Researcher: What surface does this nanobody cover on its target, a DUF2262 domain-containing protein from Apibacter adventoris?

Target sequence: MNHMEFINNFQIKNNQLIGVMTIPNLYDSVEFSFNIEKKAADISDFKELINKSKDFIIQLDKNKISKITTFVSEEITDAAYEGIDYEYSKQDIYKLKNDLKIKRINFYNEDMIIFFESNKIFTEMKISCQMDYEFNIEDITVG

Starting nanobody: QVQLVESGGGLVQPGRSLRLSCAASGYEGIIVRMAWYRQAPGKQRELVASIFSRGRTKYADSVKGRFTISRDNGKNTVYLQMNSLKPEDTAVYYCNVKSDGYWGQGTQVTVSS

The predicted pose of the binder on its target:
């Protein structure tokens, strides 16, 4: 497999390589950025980060996506119902999980930020998940 | 405007304990994760501990077994119980919501004999 086959419609802007990628068997089109610490001259300056990210994407199968979206939906649902007179259920979690779609991934040297769309439940809020390259979730933001 | 107010820092002898607290207000989203970071003079800020709304935690290796992070889900308040304090724990401790966003003013912890 060519190292660049999963990257389409890209451009380089300062420290970023921006474009659209495919996650095989899961997503036809996902926005991405590769972010390095110095101004890039050309695509070769992103080679190490592209390779690291490709290794991550190859591992990102249905099981991994399900674990990520389960964790994200559990934490958001718990936090959203905090302090109100309603005990959320597994159905509330499943509704959010099924509503989460990966929209964009911003890759950095040591981690990444995955942005989700929630078109039915959290339509006006930005949902993101900060994750390292070993699939450990470091942060979740909604706001 | 988001406000994070830390308290509980101070000067203590090695082996003693401190409990830090931080209350968050004014955040217009949902607070899912809260964290404590610390920064010693001339060093980079480092994660000490973090906690998700359901109680899952992560700790820096240097504090595991000595520090305990906890939160009051109803008050958007996070705590750090620091036991068996060592001189190398001396730092300004910062409360954090959203890893790249909101930080408190910091509270000084000094461990000195």
């Amino acid at each position: 497999m060519n190292h660049m086959e999963f990257i389409n419609n890209f451009q380089i802007k300062n420290n970023q390589l921006i474009g659209v990628m495919t996650i095989p068997n899961l997503y036809d089109s996902v926005e991405f950025s590769f972010n390095i610490e110095k101004k890039a001259a050309d695509i070769s300056d992103f080679k190490e980060l592209i390779n690291k990210s490709k290794d991550f994407i190859i591992q990102l199968d249905k099981n991994k996506i399900s674990k990520i979206t389960t964790f994200v939906s559990e934490e958001i649902t718990d936090a959203a119902y905090e302090g109100i007179d309603y005990e959320y259920s597994k159905q509330d979690i499943y509704k959010l999980k099924n509503d989460l779609k990966i929209k964009r991934i911003n890759f950095y040297n040591e981690d990444m930020i995955i942005f989700f769309e929630s078109n039915k439940i959290f339509t006006e809020m930005k949902i993101s998940c900060q994750m390292d390259y070993e699939f450990n979730i470091e942060d979740i933001t909604v706001g | 405007q988001v406000q994070l107010v830390e308290s509980g820092g101070g000067l203590v002898q090695p082996g003693r304990s401190l409990r830090l607290s931080c209350a968050a207000s004014g955040y217009e989203g949902i607070i899912v994760r809260m964290a404590w970071y610390r920064q010693a003079p001339g060093k980079q800020r480092e994660l000490v501990a973090s906690i998700f709304s359901r109680g899952r935690t992560k700790y820096a290796d240097s504090v595991k077994g000595r520090f305990t992070i906890s939160r009051d889900n109803g008050k958007n308040t996070v705590y750090l119980q620091m036991n068996s304090l060592k001189p190398e724990d001396t730092a300004v401790y910062y409360c954090n919501v959203k890893s790249d966003g909101y930080w408190g003013q910091g509270t000084q912890v000094t461990v000195s004999s």

Modeller: It covers a helix and nearby strands, where acidic side chains lie among hydrophobic ones. CDR2 sits mainly on the helix, CDR3 meets the strands, and CDR1 spans both. Every structure and binding effect described here is predicted by computation, not measured. Numbering runs sequentially along each chain, without an antibody scheme. Each candidate is built on and compared with the reference, the best design so far.

Researcher: What happens with the binder substitutions R33Y and S99K?

Modeller: Arg33 in CDR1 forms a salt bridge with target Asp139, and Ser99 in CDR3 hydrogen-bonds to target Gln130 and Asp139. The pair is favored by the calculation and becomes the reference. Tyr33 gives up the bridge but still rests on target Glu138 and Asp139, while Lys99 gains salt bridges to target Asp111 and Glu138. A long, positive side chain plausibly suits this acidic patch, though neither substitution is isolated.

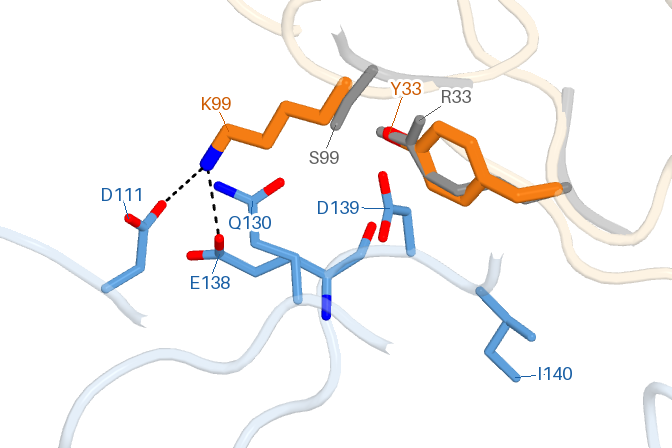
R33Y and S99K beside target Asp111, Glu138 and Asp139, with old side chains gray, new ones orange and target residues blue. Only one of the repeated predictions is pictured each time, with dashes for its possible hydrogen bonds; the text goes by what most predictions agree on, which may be fewer bonds.

Researcher: What about K98A?

Modeller: Lys98 in CDR3 lies against target Thr141. Alanine is strongly disfavored by the calculation. It still touches Thr141, but binder Arg56 loses its salt bridges to target Glu74 and Glu75, and binder Phe52 leaves target Ile137. Losing positive charge near an acidic surface may be costly in this particular design; the local contacts do not explain the drop.

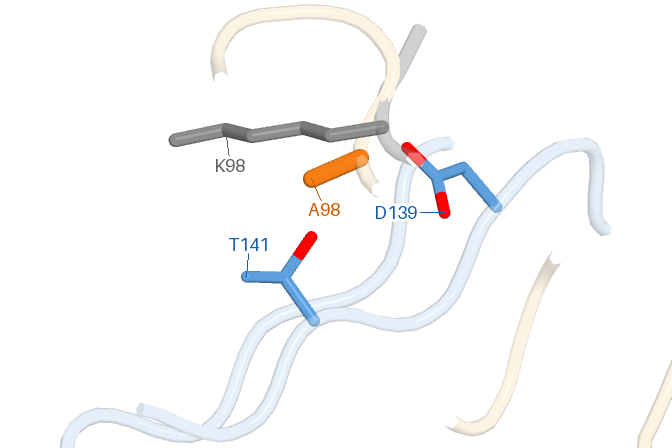
K98A beside target Asp139 and Thr141.

Researcher: And Y27F with F52I?

Modeller: Tyr27 in CDR1 hydrogen-bonds to the backbone of target Val142. Phe52 in CDR2 spans helix and strand, touching target Phe71, Glu75, Ile137, Asp139 and Ile140. The calculation heavily disfavors this candidate and gives no reliable placement for it. Loss of the tyrosine hydroxyl, the broad ring at 52, or both could be responsible.

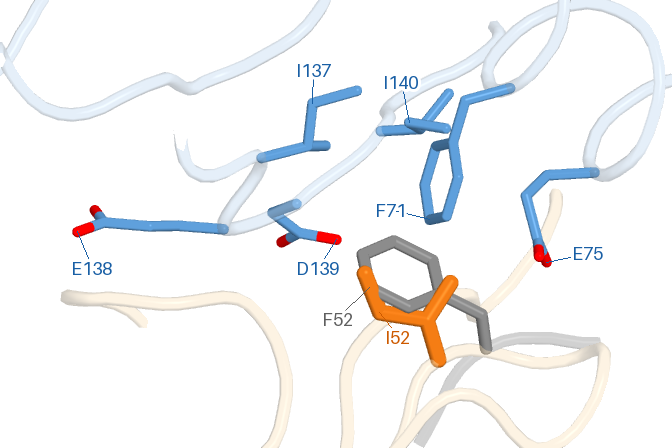
F52I among target Phe71, Glu75, Ile137 and Ile140.

Researcher: How does R56V fare?

Modeller: Arg56 in CDR2 touches target Phe71 and pairs with the charges of target Glu74 and Glu75. Valine is favored by the calculation and is carried forward. It keeps only the Phe71 contact, while binder Ser53 trades hydrogen bonds with target Glu75 for ones with Asp78 and the Ala79 backbone. A compact hydrophobic group seems sufficient here, perhaps because exposed salt bridges gain little over contact with water.

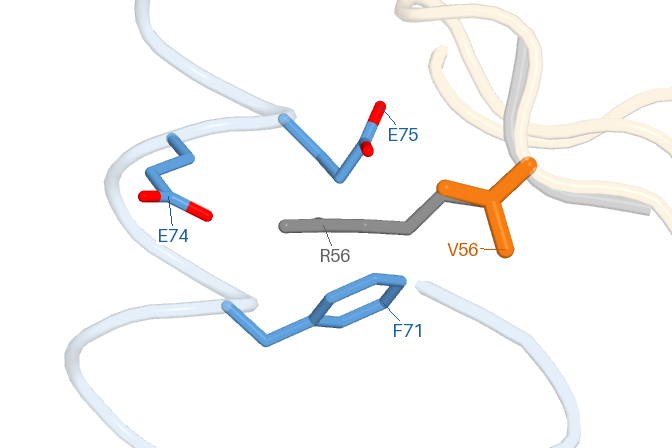
R56V beside target Phe71, Glu74 and Glu75.

Researcher: What do G29P and Y33N do?

Modeller: Gly29 only grazes target Val142 and Gly143, while Tyr33 rests on target Glu138 and Asp139. Together the substitutions are disfavored by the calculation. Pro29 reaches target Met125 and Asn33 hydrogen-bonds to Asp139, but binder Tyr27 and Ile30 lose their hydrogen bonds to the Val142 backbone. Proline may bend CDR1 out of register, although Asn33 could also contribute.

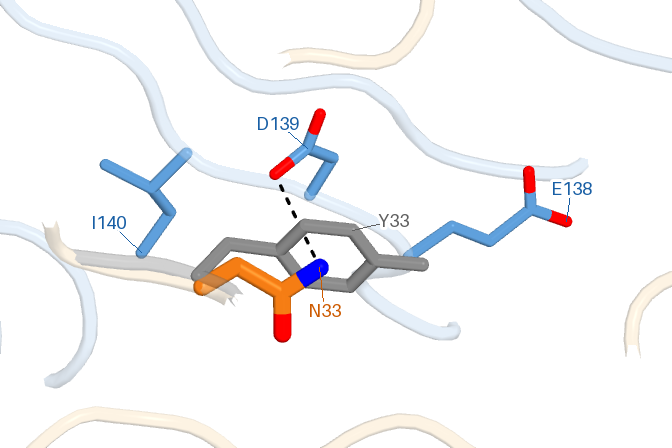
Y33N beside target Glu138, Asp139 and Ile140.

Researcher: What about Y27F with F52V?

Modeller: Tyr27 bonds to the target's Val142 backbone, and Phe52 sits among target Phe71, Ile137 and Ile140. This pairing is strongly disfavored by the calculation, and its binding geometry is uncertain. Valine may be too small to span the hydrophobic patch, but the missing hydroxyl again complicates the reading.

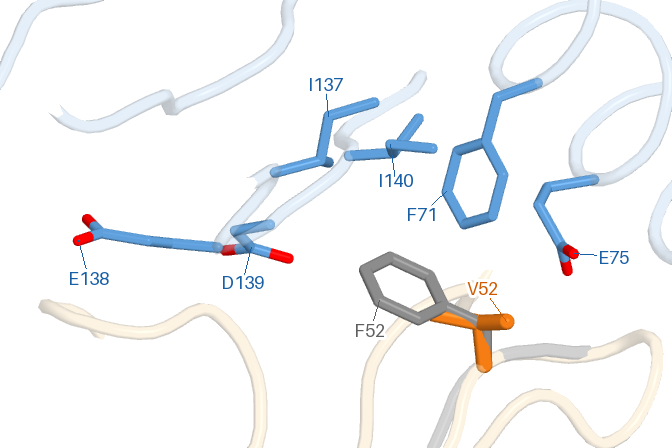
F52V among target Phe71, Ile137 and Ile140.

Researcher: And E28L with R54Y?

Modeller: Glu28 brushes target Val142 and Gly143. Arg54 in CDR2 lies along target Glu74, Glu75 and Asp78, forming a salt bridge with Glu74. The candidate is disfavored by a wide margin, with no dependable complex predicted. Tyrosine cannot supply the positive charge that this acidic helix face probably prefers, though Leu28 is not cleared.

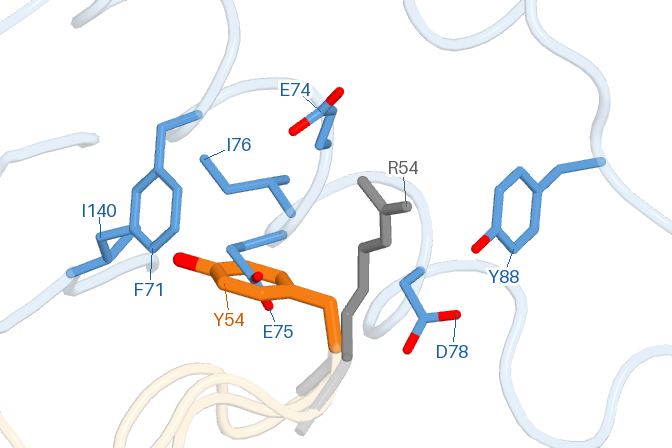
R54Y overlaid on the reference pose, near target Glu74, Glu75 and Asp78.

Researcher: How about Y27R, Y33R, F52S and D100P together?

Modeller: Tyr27 bonds to target Val142, Tyr33 meets target Glu138 and Asp139, Phe52 covers the patch around target Phe71, and Asp100 skims target Gln130. The calculation strongly disfavors the set and cannot place it with confidence. Small, polar serine would leave the hydrophobic patch poorly covered, but that is only one possible cause.

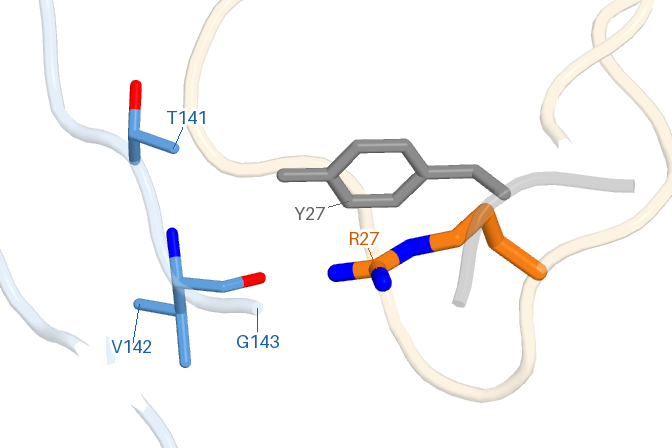
Y27R overlaid on the reference pose, near target Thr141, Val142 and Gly143.

Researcher: What comes of I31F with F52I?

Modeller: Ile31 has only marginal contact with target Ala79, whereas Phe52 nestles against target Phe71, Ile137 and Ile140. These substitutions are sharply disfavored by the calculation, leaving the interface unresolved. Binder Tyr27 is intact this time, which strengthens the suspicion that the ring at 52 matters.

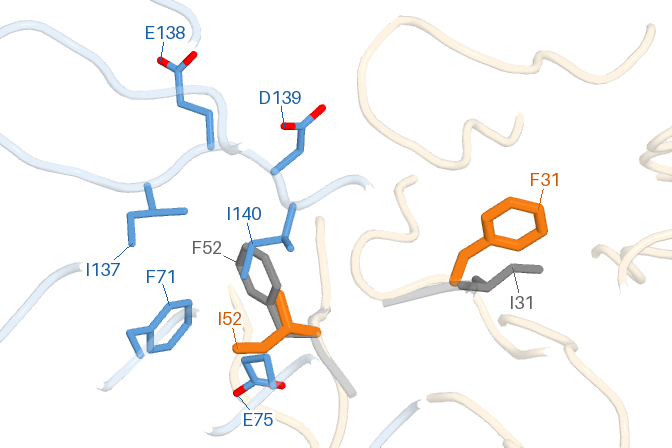
F52I and I31F overlaid on the reference pose, with target Phe71, Ile137 and Ile140.

Researcher: And I30T, S53H, R54N and K99A?

Modeller: Ile30 fits among target Ala79, Ala80, Phe122, Met125 and Val142. Ser53 hydrogen-bonds to target Asp78, Arg54 pairs with target Glu74, and Lys99 with target Asp111 and Glu138. The combination is heavily disfavored by the calculation, and no trustworthy arrangement emerges. It makes a hydrophobic anchor more polar while removing positive charges, so several losses may add up.

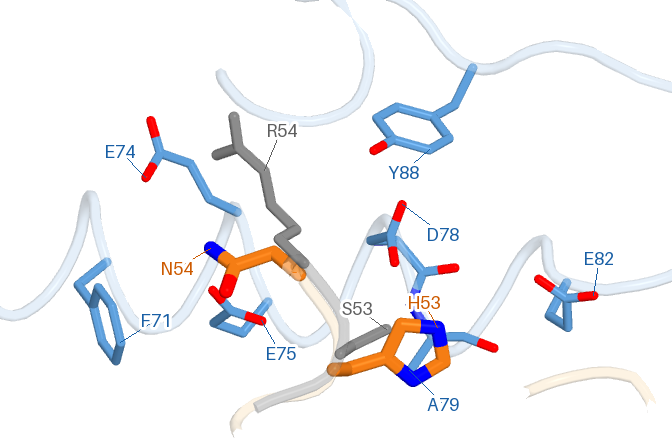
S53H and R54N overlaid on the reference pose, near target Glu74, Glu75 and Asp78.

Researcher: What about I31L with K99L?

Modeller: Ile31 hardly meets target Ala79, while Lys99 bridges to target Asp111 and Glu138. The calculation disfavors this pair strongly, with no settled position for the binder. Since the change at 31 is conservative, placing uncharged leucine among the acids at 99 is the likelier cause.

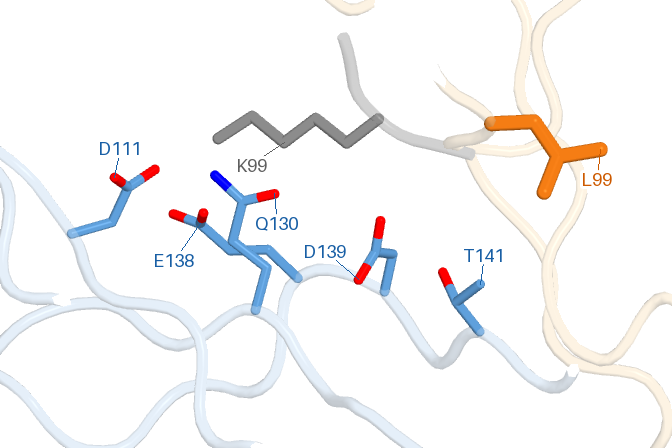
K99L overlaid on the reference pose, near target Asp111, Gln130 and Glu138.

Researcher: What does R54M do alone?

Modeller: Arg54 runs along the target helix and forms the salt bridge to its Glu74. Methionine is strongly disfavored by the calculation, and its contacts cannot be assigned reliably. It is long and flexible like arginine, which suggests that length is insufficient without the charged, hydrogen-bonding tip.

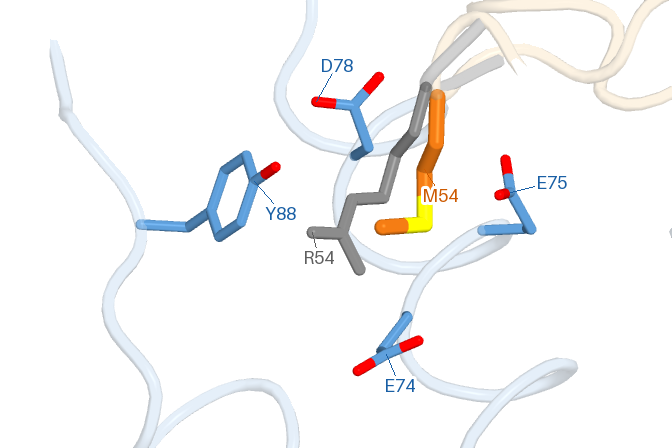
R54M overlaid on the reference pose, near target Glu74, Glu75 and Asp78.

Researcher: And R54P?

Modeller: Besides its salt bridge, Arg54 uses its backbone to hydrogen-bond to target Glu75. Proline is also heavily disfavored by the calculation, yielding no credible docking. It lacks both the charge and a backbone amide hydrogen, and may distort the loop as well.

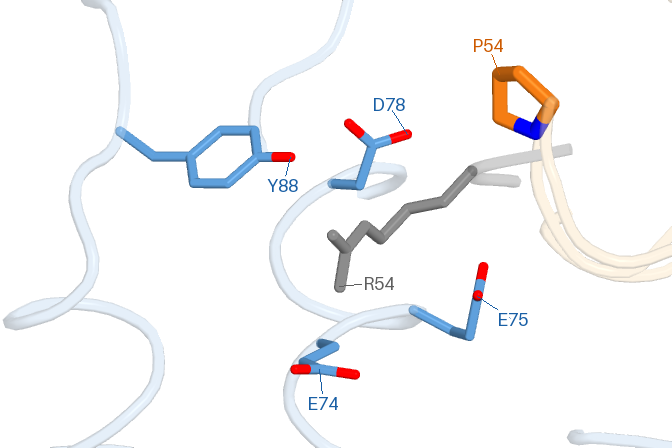
R54P overlaid on the reference pose, near target Glu74, Glu75 and Asp78.

Researcher: What if I30N accompanies R54M?

Modeller: Ile30 occupies the hydrophobic pocket by target Phe122 and Val142, and Arg54 faces the acidic helix. The calculation strongly disfavors this candidate and leaves its orientation in doubt. Polar asparagine should suit that pocket poorly, but R54M is already very costly alone, so little can be concluded about position 30.

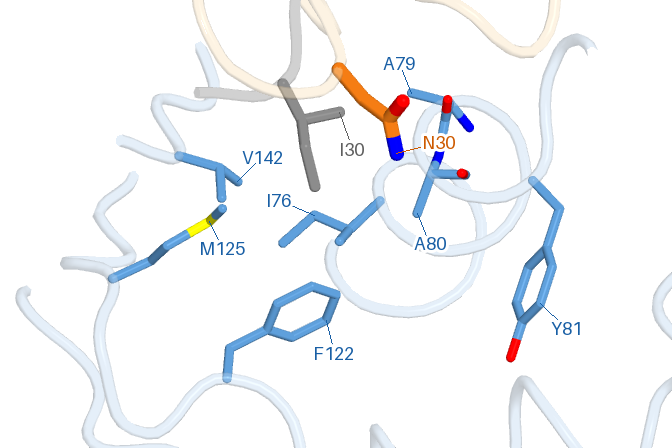
I30N overlaid on the reference pose, among target Ala79, Phe122, Met125 and Val142.

Researcher: How do I31F and R54G fare?

Modeller: Ile31 grazes target Ala79, and Arg54 contacts target Glu74, Glu75 and Asp78. By a large margin, the pair is disfavored by the calculation. There is no firm model of its interface, but glycine removes both charge and side-chain packing, a likely cause given the other replacements at 54.

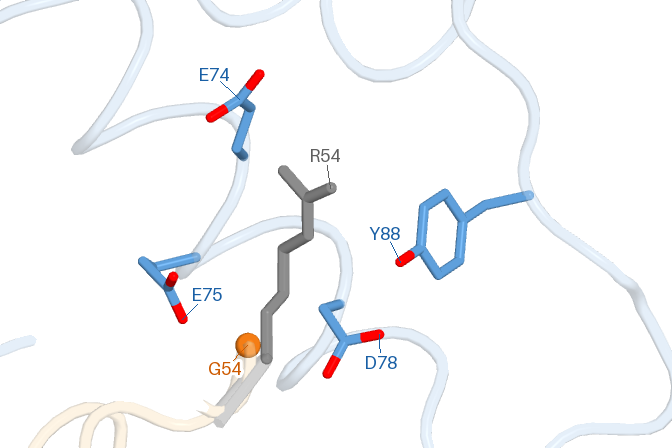
R54G overlaid on the reference pose, near target Glu74, Glu75 and Asp78.

Researcher: What about E28P, Y33R, S53Q and K98A together?

Modeller: Glu28 brushes target Val142 and Gly143, Tyr33 rests on target Glu138 and Asp139, Ser53 bonds to target Glu75, Asp78 and Ala79, and Lys98 touches target Thr141. This set is favored by the calculation and becomes the reference. Arg33 restores the Asp139 salt bridge, and Gln53 keeps a hydrogen bond to Asp78 while reaching target Glu82. Pro28 makes no lasting contact, Ala98 makes very little, and binder Val32 loses touch with target Ile76.

The added polar contacts may help, and removing Glu28 may ease repulsion from the acidic target, but no substitution can be credited alone. K98A was strongly disfavored by itself, so its cost appears to be offset or to depend on its neighbors.

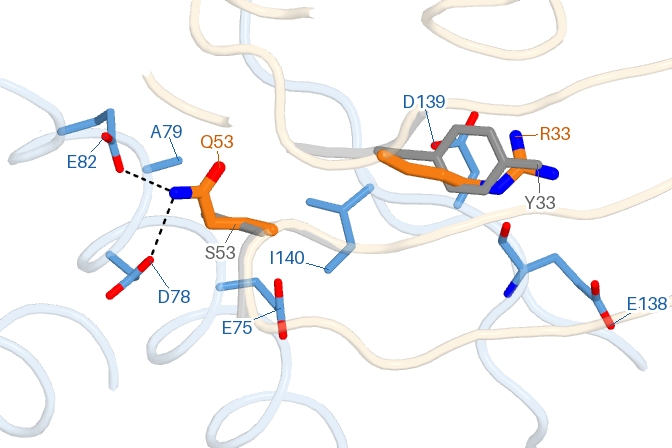
S53Q and Y33R with target Asp78, Glu82, Glu138 and Asp139.

Researcher: What happens with K99Y?

Modeller: In this reference, Lys99 lies against target Gln130 and bonds through its backbone to target Asp139, without its earlier salt bridges. Tyrosine is strongly disfavored by the calculation, and the complex is no longer well defined. The ring may fit badly, or lysine's charge may help near the acids even without a fixed partner.

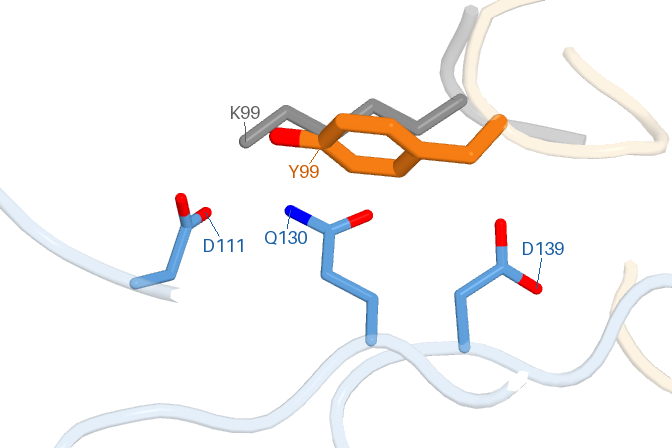
K99Y overlaid on the reference pose, near target Asp111, Gln130 and Asp139.

Researcher: And Q53A, V56I, A98G and D100P?

Modeller: Gln53 hydrogen-bonds to target Asp78 and Glu82, and Val56 touches target Phe71. Ala98 skims the strand, and Asp100 has no consistent partner. The calculation disfavors this candidate. Ile56 keeps the Phe71 contact, but Ala53 loses the side-chain hydrogen bonds, and binder Lys99 loses its backbone bond to target Asp139, perhaps because the flanking glycine and proline reshape CDR3. Either loss could contribute.

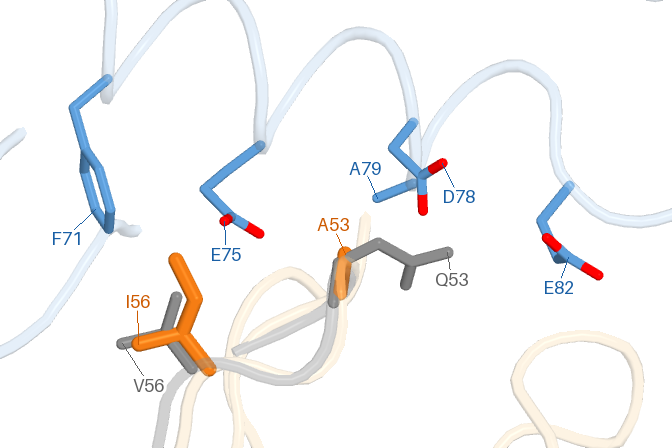
Q53A and V56I with target Phe71, Asp78 and Glu82.

Researcher: Which design comes out best overall?

Modeller: The one carrying E28P, S53Q, R56V, K98A and S99K, with position 33 back at its original arginine. It is strongly favored by the calculation over the start, and its interface is predicted with confidence.

Its sequence: QVQLVESGGGLVQPGRSLRLSCAASGYPGIIVRMAWYRQAPGKQRELVASIFQRGVTKYADSVKGRFTISRDNGKNTVYLQMNSLKPEDTAVYYCNVAKDGYWGQGTQVTVSS

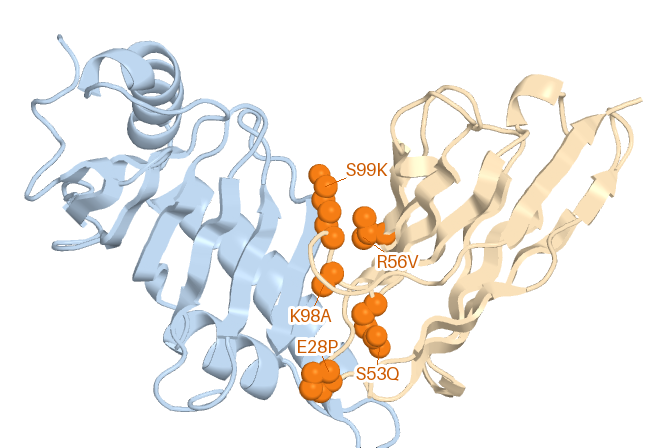
The whole final complex, with the target pale blue, the binder pale orange and side chains that differ from the start as orange spheres.

Researcher: So what does this target want from a binder?

Modeller: The predictions favor hydrophobic anchors between helix and strand, surrounded by positive or hydrogen-bonding side chains facing the acids. Binder Ile30 fills the pocket by target Phe122 and pairs backbones with Val142, while binder Val32 and Phe52 cover target Ile140. Every candidate replacing Ile30 or Phe52 is strongly disfavored, although neither is changed alone.

The clearest preferences are for arginine at binder position 54, against the acidic helix, and lysine at 99, beside the strands. Arg33 facing target Asp139 and Gln53 reaching target Asp78 and Glu82 are favored as part of a group. Charge is not needed everywhere, since valine is preferred to arginine at 56, next to target Phe71.

The predictions argue against uncharged replacements at 54 or 99 and, less directly, against shrinking the ring at 52 or making 30 polar. They also suggest caution with loop substitutions that cost the backbone hydrogen bonds to target Val142 and Asp139.